# A nanobody against a Leptospira hemerythrin-like protein

How does a binder cover a helical surface where exposed leucines and aromatic rings lie among charged side chains? Nonpolar groups benefit from being shielded from water, while a charge that loses its water needs a polar partner instead. This site, on a hemerythrin-like domain-containing protein from Leptospira, poses both problems to a nanobody (VHH). All structures and outcomes here are computed predictions, and none comes from an experiment.

Target sequence: MNIEFYKIQYAEIQKLLNDIEKRLLGEISEDMDELLHELASFSARLKLHLNLEENWIYPEIKNLQLENNLSLAEGFKSRTVDLKNSFKNYYFNWLLPSSILRNESQFREETEKLIFNLRNRIRKEESEVYVLF

Starting nanobody: QWQLVESGGGLVQAGGSLRLSCTASGFPVSLHITGWYRQTAGNEREWVAFIEDDGFIYYADSVKGRFTISRDNAKNTVYLQMNSLKPEDTAVYYCAAPVLQRRGRKFYDIYWGQGTPVTVSS

Predicted starting complex, target first:
């Protein structure tokens, strides 16, 4: 398993998050098509990344010869489930341009929370899980 | 020229059931996210349920446990089984397919059916 492949995917996701975050500082309505494209690209990359982690990293954590490998695996799985659930609701809540434009304050707040939580997840995974590979 | 055609709407008493159908043409439902929105008078459309190309299914919290989305790839059709219907489920139900690649001058768009009205009487 090449862990650098997963780090590169997170770097690509981080670029998209930075672009989305910049749009939140400005007038959302001015570049709606580009915002929706960035959200769709982010959704596709995150979905692929989480599926690859679930199929390839999670089983390998359980096979590690570590005293705490099962606790690490359960923590990783729990954080993955939490992210999948919160992202699912977020993405479909904001799929329509009209939903964003009618509810800009809520959209900004939920997007900032999602970005904050995802960056925290990336930090935890790289410091606690990815270092083992 | 993607098309989505809904059917199955109607009048039903609270607690009843309806099954909506959405038949797609121009693309296979097995390769594209497809699902349902609904709209009440004076409000924006809200998502109800979606099924992704890989088979993952999503439900809005308001319908979870009562509605079931499914698809039949051979008929190129997506279904919404609506059980335990409530008066607040009264809406026009639209089939939708988000487009994630460039079409004309846009990078993102949603293809819509014409809608099928559902009325749930109390």
């Amino acid at each position: 398993m090449n862990i650098e492949f997963y780090k590169i995917q997170y770097a690509e996701i981080q670029k998209l998050l930075n672009d989305i975050e910049k749009r939140l500082l400005g007038e959302i309505s001015e570049d709606m098509d580009e915002l929706l494209h960035e959200l769709a690209s982010f959704s596709a990359r995150l979905k692929l990344h989480l599926n690859l982690e679930e199929n390839w990293i999670y089983p390998e954590i359980k096979n590690l010869q570590l005293e705490n490998n099962l606790s690490l695996a359960e923590g990783f799985k729990s954080r993955t489930v939490d992210l999948k659930n919160s992202f699912k609701n977020y993405y479909f809540n904001w799929l329509l341009p009209s939903s964003i434009l009618r509810n800009e304050s809520q959209f900004r707040e939920e997007t900032e929370k999602l970005i904050f939580n995802l960056r925290n997840r990336i930090r935890k995974e790289e410091s606690e899980v990815y270092v083992l590979f | 020229q993607w098309q989505l055609v809904e059917s199955g709407g109607g009048l039903v008493q609270a607690g009843g059931s309806l099954r909506l159908s959405c038949t797609a043409s121009g693309f296979p439902v097995s390769l594209h996210i497809t699902g349902w929105y609904r709209q009440t008078a004076g409000n924006e459309r809200e998502w109800v349920a979606f099924i992704e190309d890989d088979g993952f299914i999503y439900y809005a919290d308001s319908v979870k446990g009562r509605f079931t989305i499914s698809r039949d790839n051979a008929k190129n059709t997506v279904y919404l089984q609506m059980n335990s219907l409530k008066p607040e489920d009264t809406a026009v139900y639209y089939c939708a397919a988000p487009v994630l690649q460039r079409r004309g001058r846009k990078f993102y768009d949603i293809y819509w059916g014409q809608g099928t009205p559902v009325t749930v009487s109390s």

Numbering runs sequentially along each chain and follows no antibody scheme. At the start, the binder's CDR2 loop meets target Lys47, Lys88 and Phe92, its CDR3 loop lies against target Leu36, His37, Ala40 and Leu95, and its framework contacts include target Phe92 and Leu96. Each round applies mutations to the current lead, the best binder so far, beginning with the starting nanobody.

## CDR2, CDR3 and the target's nonpolar surface

Q: What do Tyr59Asp in CDR2 and Tyr108Trp and Ile110Leu in CDR3 do together?

A: The variant ranks far worse. In the current lead, binder Tyr108 rests against target Leu36 and Leu95, while binder Ile110 grazes the surface and Tyr59 has no stable partner. The variant cannot be placed reliably, so its contacts are unknown and no single mutation can be blamed.

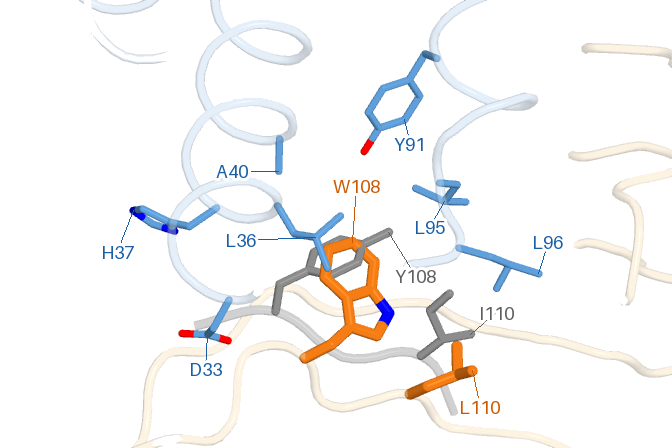
Tyr108Trp and Ile110Leu are overlaid on the earlier pose near target Leu36, Leu95 and Leu96, with old side chains gray, new ones orange and target residues blue. Throughout, dashed lines are the polar contacts of just the one model drawn; a bond that most other predictions lack is treated as absent in the text.

Q: How does Phe50Val in CDR2 fare alongside Lys106Arg in CDR3?

A: It ranks worse. Binder Phe50 lies against target Phe92, and binder Lys106 only brushes target Asp33. Valine is smaller than phenylalanine and arginine keeps the positive charge, but without a trustworthy pose for the variant, the cause stays open.

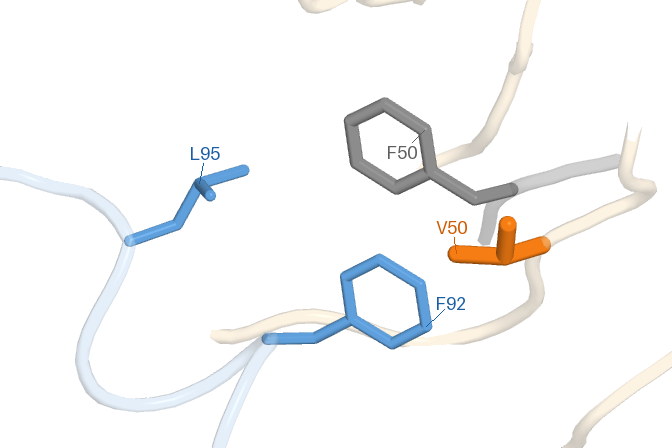
Phe50Val is shown beside target Phe92 and Leu95.

Q: What follows from Asp53Gln and Asp54Phe in CDR2, plus Tyr108Arg?

A: The modelled interface deteriorates sharply, and the binder's placement becomes uncertain. Binder Asp53 has no steady contact to lose, but Asp54 forms a salt bridge with target Lys47, which phenylalanine cannot do. Arginine also brings a charge to a position facing target leucines. Either change could be costly.

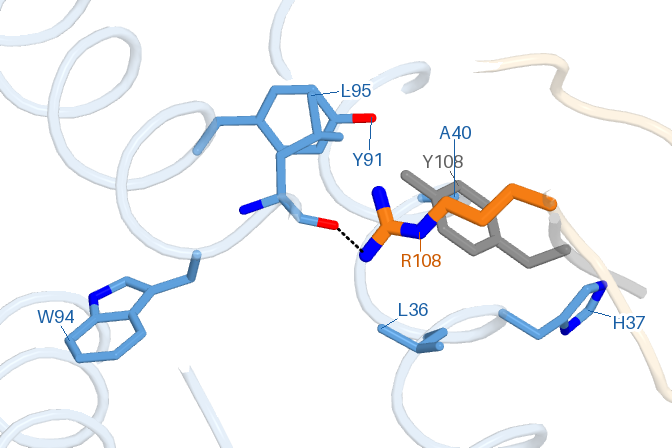
Tyr108Arg appears among target Leu36, Tyr91 and Leu95.

Q: What if Tyr108Arg is paired with its CDR3 neighbour, Phe107Ser?

A: This pair ranks worse, so the starting nanobody remains the current lead. Binder Phe107 leans on target His37 and hydrogen-bonds through its backbone to target Asp33. Removing two adjacent rings plausibly costs packing surface, though no reliable pose emerges to confirm it.

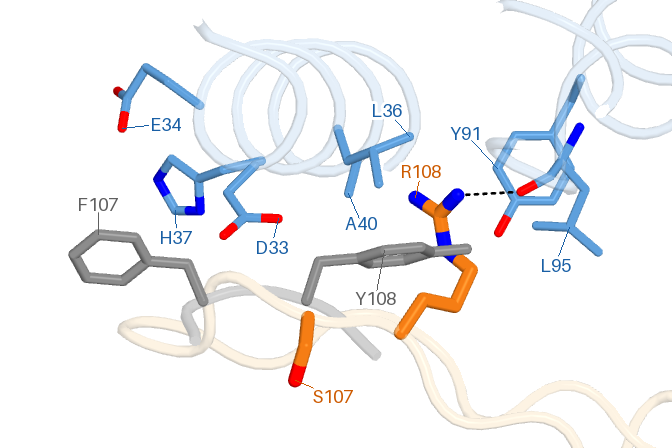
Phe107Ser and Tyr108Arg are drawn with target Asp33, Leu36, His37 and Leu95.

Q: How does CDR3 respond to Tyr108Val with Ile110Phe?

A: The modelled interface improves, and both mutations enter the current lead. Binder Val108 keeps contact with target Leu36 but gives up Leu95. Meanwhile, binder Phe110 settles against target Leu95 and Leu96, which isoleucine hardly reaches. The new ring may more than repay the lost one, although the two mutations are not tested separately.

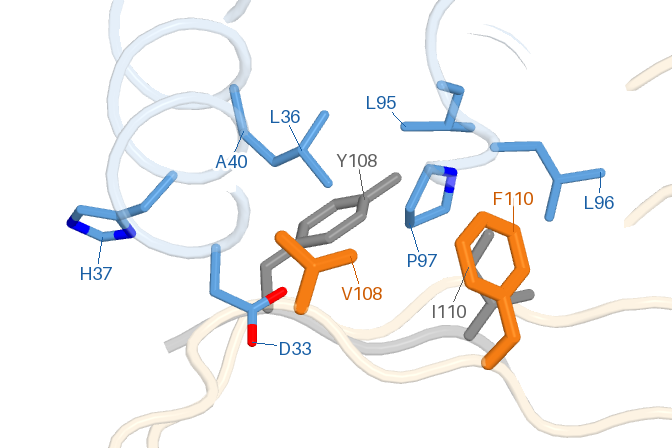
Tyr108Val and Ile110Phe are shown near target Leu36, Leu95 and Leu96.

## Around target Lys47, Lys88 and Leu95

Q: Where do Glu52Tyr and Tyr59Trp in CDR2, with Phe110Leu, leave the design?

A: It ranks far worse, with no dependable pose. Tyrosine cannot reproduce the salt bridge from binder Glu52 to target Lys47, and leucine replaces the ring covering target Leu95 and Leu96. Binder Tyr59 only skims target Lys88, so it has less direct contact at stake.

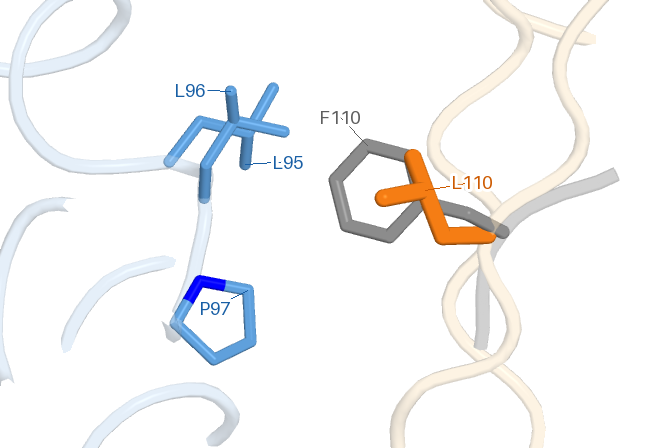
Phe110Leu appears beside target Leu95, Leu96 and Pro97.

Q: And if Phe110Leu comes with Tyr58His in CDR2 instead?

A: Again the modelled interface deteriorates greatly. Binder Tyr58 lies across target Lys88 and Phe92, where a broad ring can meet both a lysine's carbon chain and another aromatic group. Histidine is smaller and more polar, but the new pose is unresolved and Phe110Leu may share responsibility.

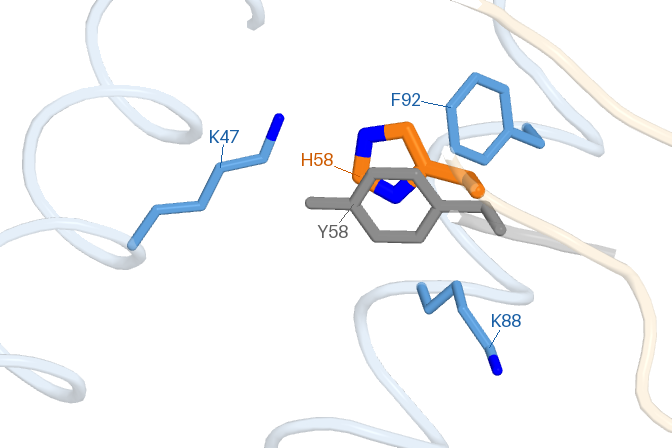
Tyr58His is drawn with target Lys47, Lys88 and Phe92.

Q: What is the effect of Glu52Leu together with Arg105Tyr in CDR3?

A: The design ranks far worse and cannot be positioned with confidence. Binder Arg105 makes only glancing contact with target Asp33, whereas binder Glu52 pairs with target Lys47. Losing that charge pair is the likelier explanation, consistent with the round containing Glu52Tyr.

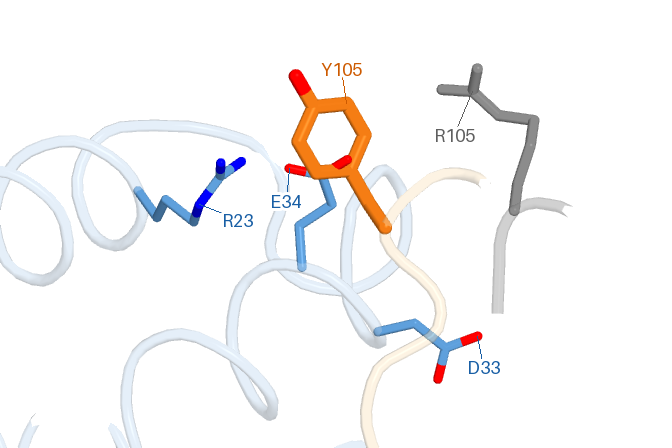
Arg105Tyr is overlaid on the earlier pose near target Arg23, Asp33 and Glu34.

Q: What happens with Phe56Asp in CDR2 and Pro98Ile and Val108Tyr in CDR3?

A: This variant ranks far better, and all three mutations carry forward. Where binder Phe56 scarcely meets target Lys47, aspartate sits against it and forms a salt bridge. Binder Ile98 contacts target Leu95, as proline does, and the restored binder Tyr108 spans target Leu36 and Leu95.

Elsewhere, binder Trp47 gains contact with target Asn89, and binder Glu52 adds a salt bridge to target Lys88. Better charge matching and fuller leucine coverage probably both help, but their shares cannot be separated.

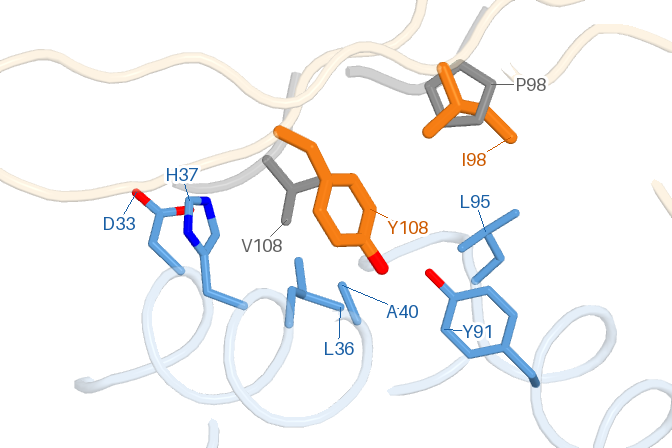
Val108Tyr and Pro98Ile are shown with target Leu36, Tyr91 and Leu95.

Q: How do the adjacent mutations Tyr58Asp and Tyr59Thr compare with the current lead?

A: They rank worse. Binder Asp58 still touches target Lys88 and Phe92 and adds a salt bridge to that lysine, while binder Thr59 loses a faint contact with target Asn89. Binder Arg102 also gains a salt bridge to target Glu34. New charge pairs evidently guarantee nothing: the tyrosine ring may be worth more, or another acid may crowd an already negative loop.

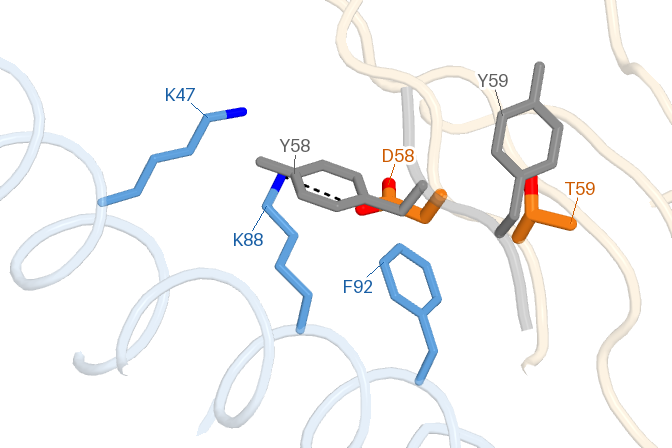
Tyr58Asp and Tyr59Thr appear near target Lys47, Lys88 and Phe92.

Q: What comes of combining Glu52Tyr with the CDR3 mutations Leu100Tyr and Tyr108Arg?

A: The modelled interface deteriorates severely, leaving no credible pose. The mutations remove the acid that pairs with target Lys47 and Lys88 and the ring that covers target Leu36 and Leu95. They also enlarge binder Leu100, which just reaches target Ala40. The result echoes earlier rounds with Glu52Tyr or Tyr108Arg, without isolating either.

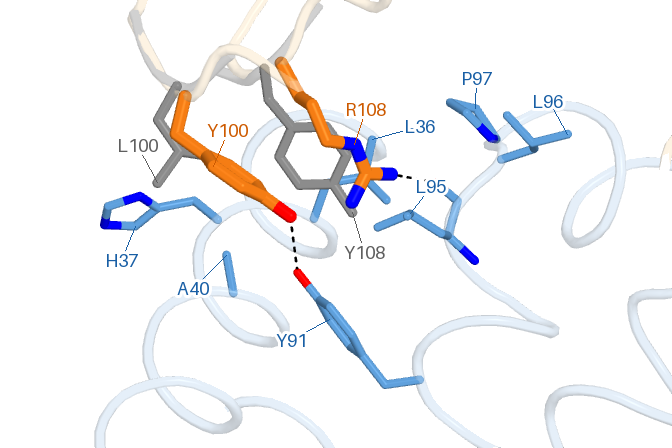
Tyr108Arg and Leu100Tyr are drawn among target Leu36, Ala40, Tyr91 and Leu95.

## Target Phe92 and the acidic edge at Asp33 and Glu34

Q: How does the design take Phe50Ile with Phe107Asn?

A: It ranks about the same, and the current lead stays. Binder Ile50 maintains contact with target Phe92, suggesting that a ring is optional there. Binder Asn107 exchanges packing against target His37 for contact and a hydrogen bond with target Asp33, possibly an even trade.

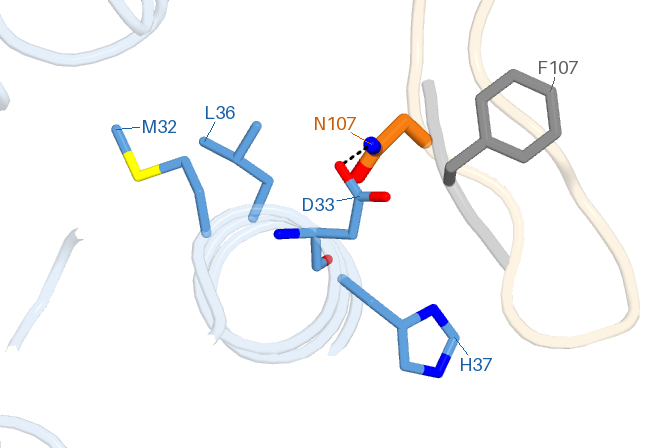
Phe107Asn is shown beside target Asp33, Leu36 and His37.

Q: What about Tyr59Arg with Arg105Gln?

A: The ranking is essentially unchanged, and neither mutation is kept. Binder position 59 grazes target Asn89 with either side chain, while binder position 105 goes from no stable contact to a light touch on target Asp33. Both seem peripheral enough to tolerate these changes in charge.

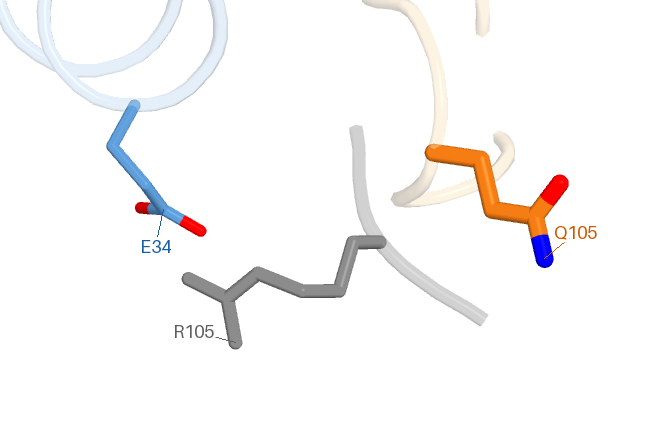
Arg105Gln appears with target Glu34.

Q: What results when Phe50Val is joined by Phe110Ile?

A: The design ranks better and becomes the current lead. Binder Val50 still meets target Phe92, while binder Ile110 loses target Leu95 and only brushes Leu96. These local contacts do not explain the gain.

Elsewhere, however, binder Glu52 now rests against target Phe92, binder Asp61 hydrogen-bonds to target Asn89, and binder Arg102 forms a salt bridge with target Glu34. Smaller side chains may let the binder settle differently. Phe50Val also belongs to an earlier pair that ranks worse, and Ile110Phe to one that ranks better, so the surrounding sequence probably matters.

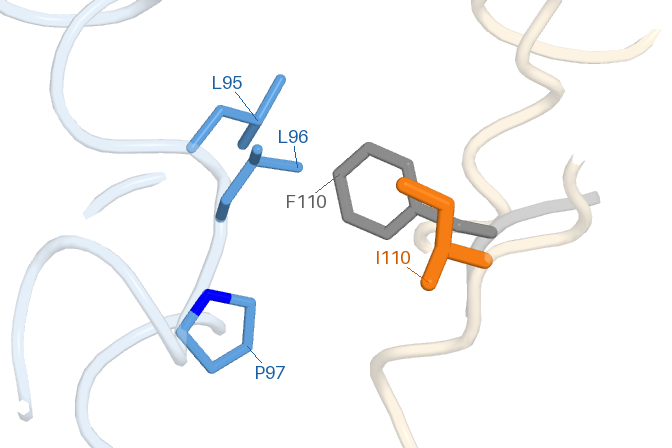
Phe110Ile is drawn beside target Leu95, Leu96 and Pro97.

Q: How do Glu52Asp and Lys106Leu affect the interface?

A: The modelled interface deteriorates. Binder Asp52 keeps its charge but loses the salt bridge to target Lys47 and the packing against Phe92, only skimming target Lys47 and Lys88. Binder Leu106 trades a faint touch on target Asp33 for contact with Ser41 and a backbone hydrogen bond to His37.

Binder Asp56 also stops packing against target Lys47, and binder Arg102 loses its links to target Glu34 and His37. Together, these losses appear to outweigh the new contacts.

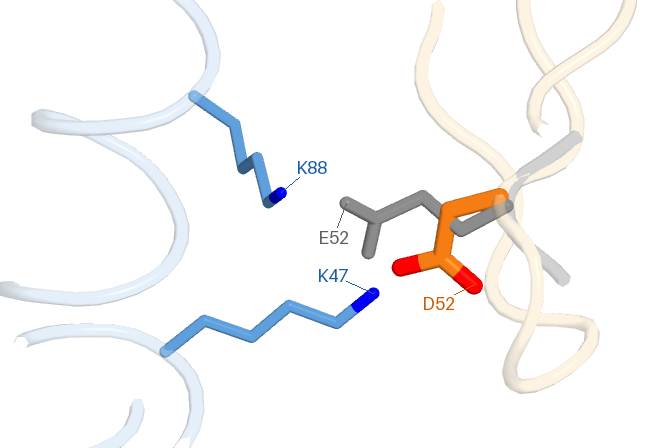
Glu52Asp is shown near target Lys47 and Lys88, with the old binder overlaid on the new pose.

Q: Where does Val50Asp with Leu100Ile rank?

A: It ranks far worse. Binder Asp50 remains against target Phe92, but holding a carboxylate against a nonpolar ring probably costs hydration with little in return. Binder Ile100 loses light contacts with target Ala40 and Tyr91. The hydrogen bond from binder Trp47 to target Asn93 also disappears, as do the links from binder Arg102 to target Glu34 and His37.

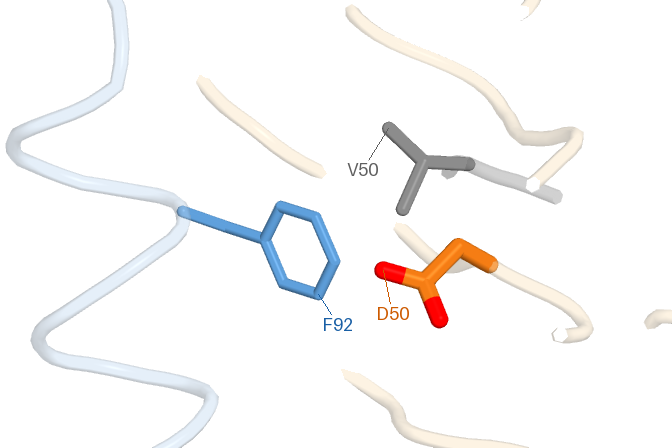
Val50Asp appears beside target Phe92.

## The target helix bearing His37 and Lys47

Q: What do Asp56Pro, Leu100Ser and Phe107Tyr produce?

A: The modelled interface deteriorates markedly. Binder Pro56 barely reaches target Lys47 and cannot form a salt bridge. Binder Ser100 swaps its light contacts for a hydrogen bond to target His37. Binder Tyr107 retains the backbone bond to target Asp33 and contact with His37, but leaves target Leu36 and Ala40 for Glu34.

Binder Glu52, Asp61 and Arg102 also lose their respective contacts with target Phe92, Asn89 and Glu34. The damage seems spread over charge pairing and nonpolar packing.

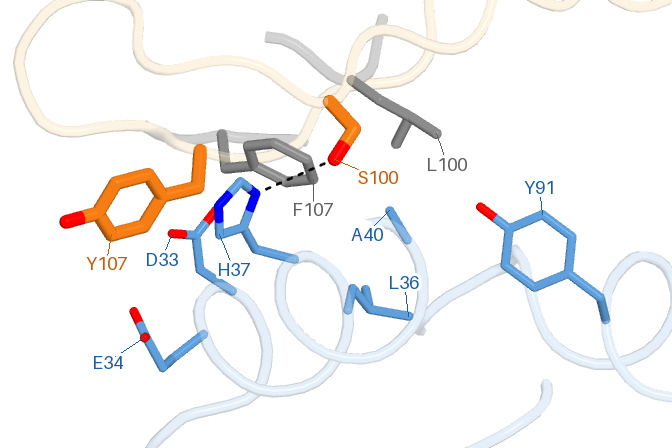
Phe107Tyr and Leu100Ser are drawn with target Glu34, Leu36, His37 and Ala40.

Q: How does the combination of Glu52Asp, Tyr58Phe and Phe107Pro fare?

A: It ranks far worse. This time binder Asp52 keeps the salt bridge to target Lys47, though it again leaves Phe92. Binder Phe58 lies against target Lys84, Lys88 and Phe92 but lacks the hydroxyl to hydrogen-bond with Lys47. Binder Pro107 preserves packing against target Leu36, His37 and Ala40 yet loses the backbone bond to Asp33, plausibly because proline has no amide hydrogen.

Binder Asp56 and Arg102 lose their salt bridges too, and new contacts from binder Arg105 to target Asp33 and His37 apparently do not compensate.

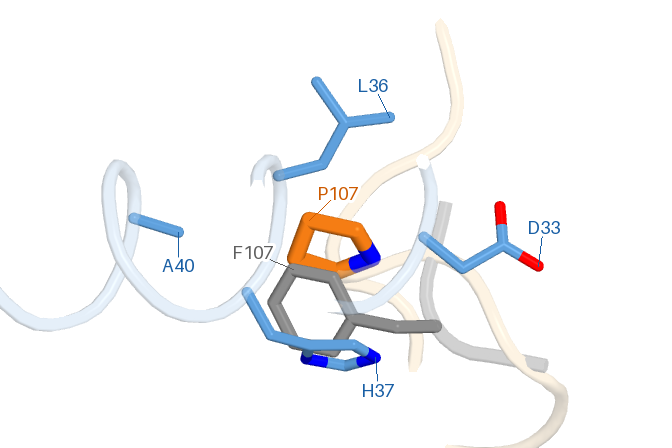
Phe107Pro is shown among target Asp33, Leu36, His37 and Ala40.

## The whole interface

The best design overall comes from the round combining Phe50Val and Phe110Ile. It ranks far better than the start, with a confidently predicted interface. Its net mutations are Phe50Val, Phe56Asp and Pro98Ile, since binder positions 108 and 110 return to their starting residues.

Final nanobody: QWQLVESGGGLVQAGGSLRLSCTASGFPVSLHITGWYRQTAGNEREWVAVIEDDGDIYYADSVKGRFTISRDNAKNTVYLQMNSLKPEDTAVYYCAAIVLQRRGRKFYDIYWGQGTPVTVSS

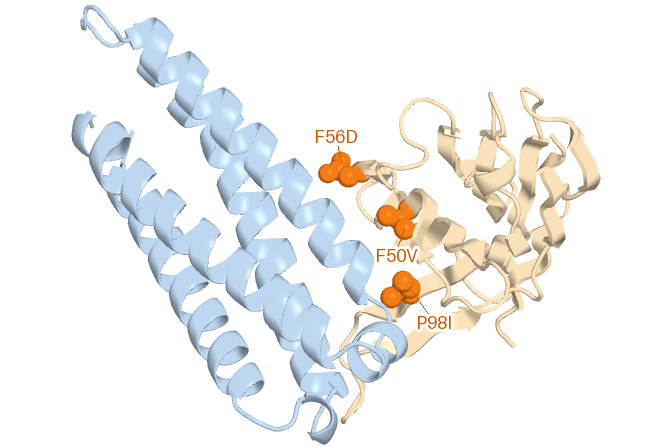
The final complex shows the target in pale blue, the binder in pale orange and side chains that differ from the start as orange spheres.

The predictions favor an acidic CDR2, with binder Glu52, Asp54 and Asp56 gathered around target Lys47. Binder Tyr58 adds a hydrogen bond to that lysine while covering target Lys88 and Phe92. Target Phe92 is also served by binder Trp47 and a nonpolar residue at binder position 50, where valine suffices in this sequence.

In CDR3, they favor nonpolar coverage from binder Ile98, Phe107 and Tyr108 across target Leu36, His37, Ala40 and Leu95. Backbone hydrogen bonds reach target Asp33, and binder Arg102 pairs with target Asp33 and Glu34. Binder framework residues Tyr37 and Trp112 cover target Leu96, though no round tests them. Binder position 110 need not be aromatic, and positions 59 and 105 allow some variation.

Because mutations always come in groups, the cautions are inferences. The predictions argue against removing the acids facing target Lys47, shortening binder Glu52, replacing binder Tyr58, charging binder positions 50 or 108, or placing proline at binder position 107. They favor charges that face opposite charges, with the neighbouring nonpolar packing intact.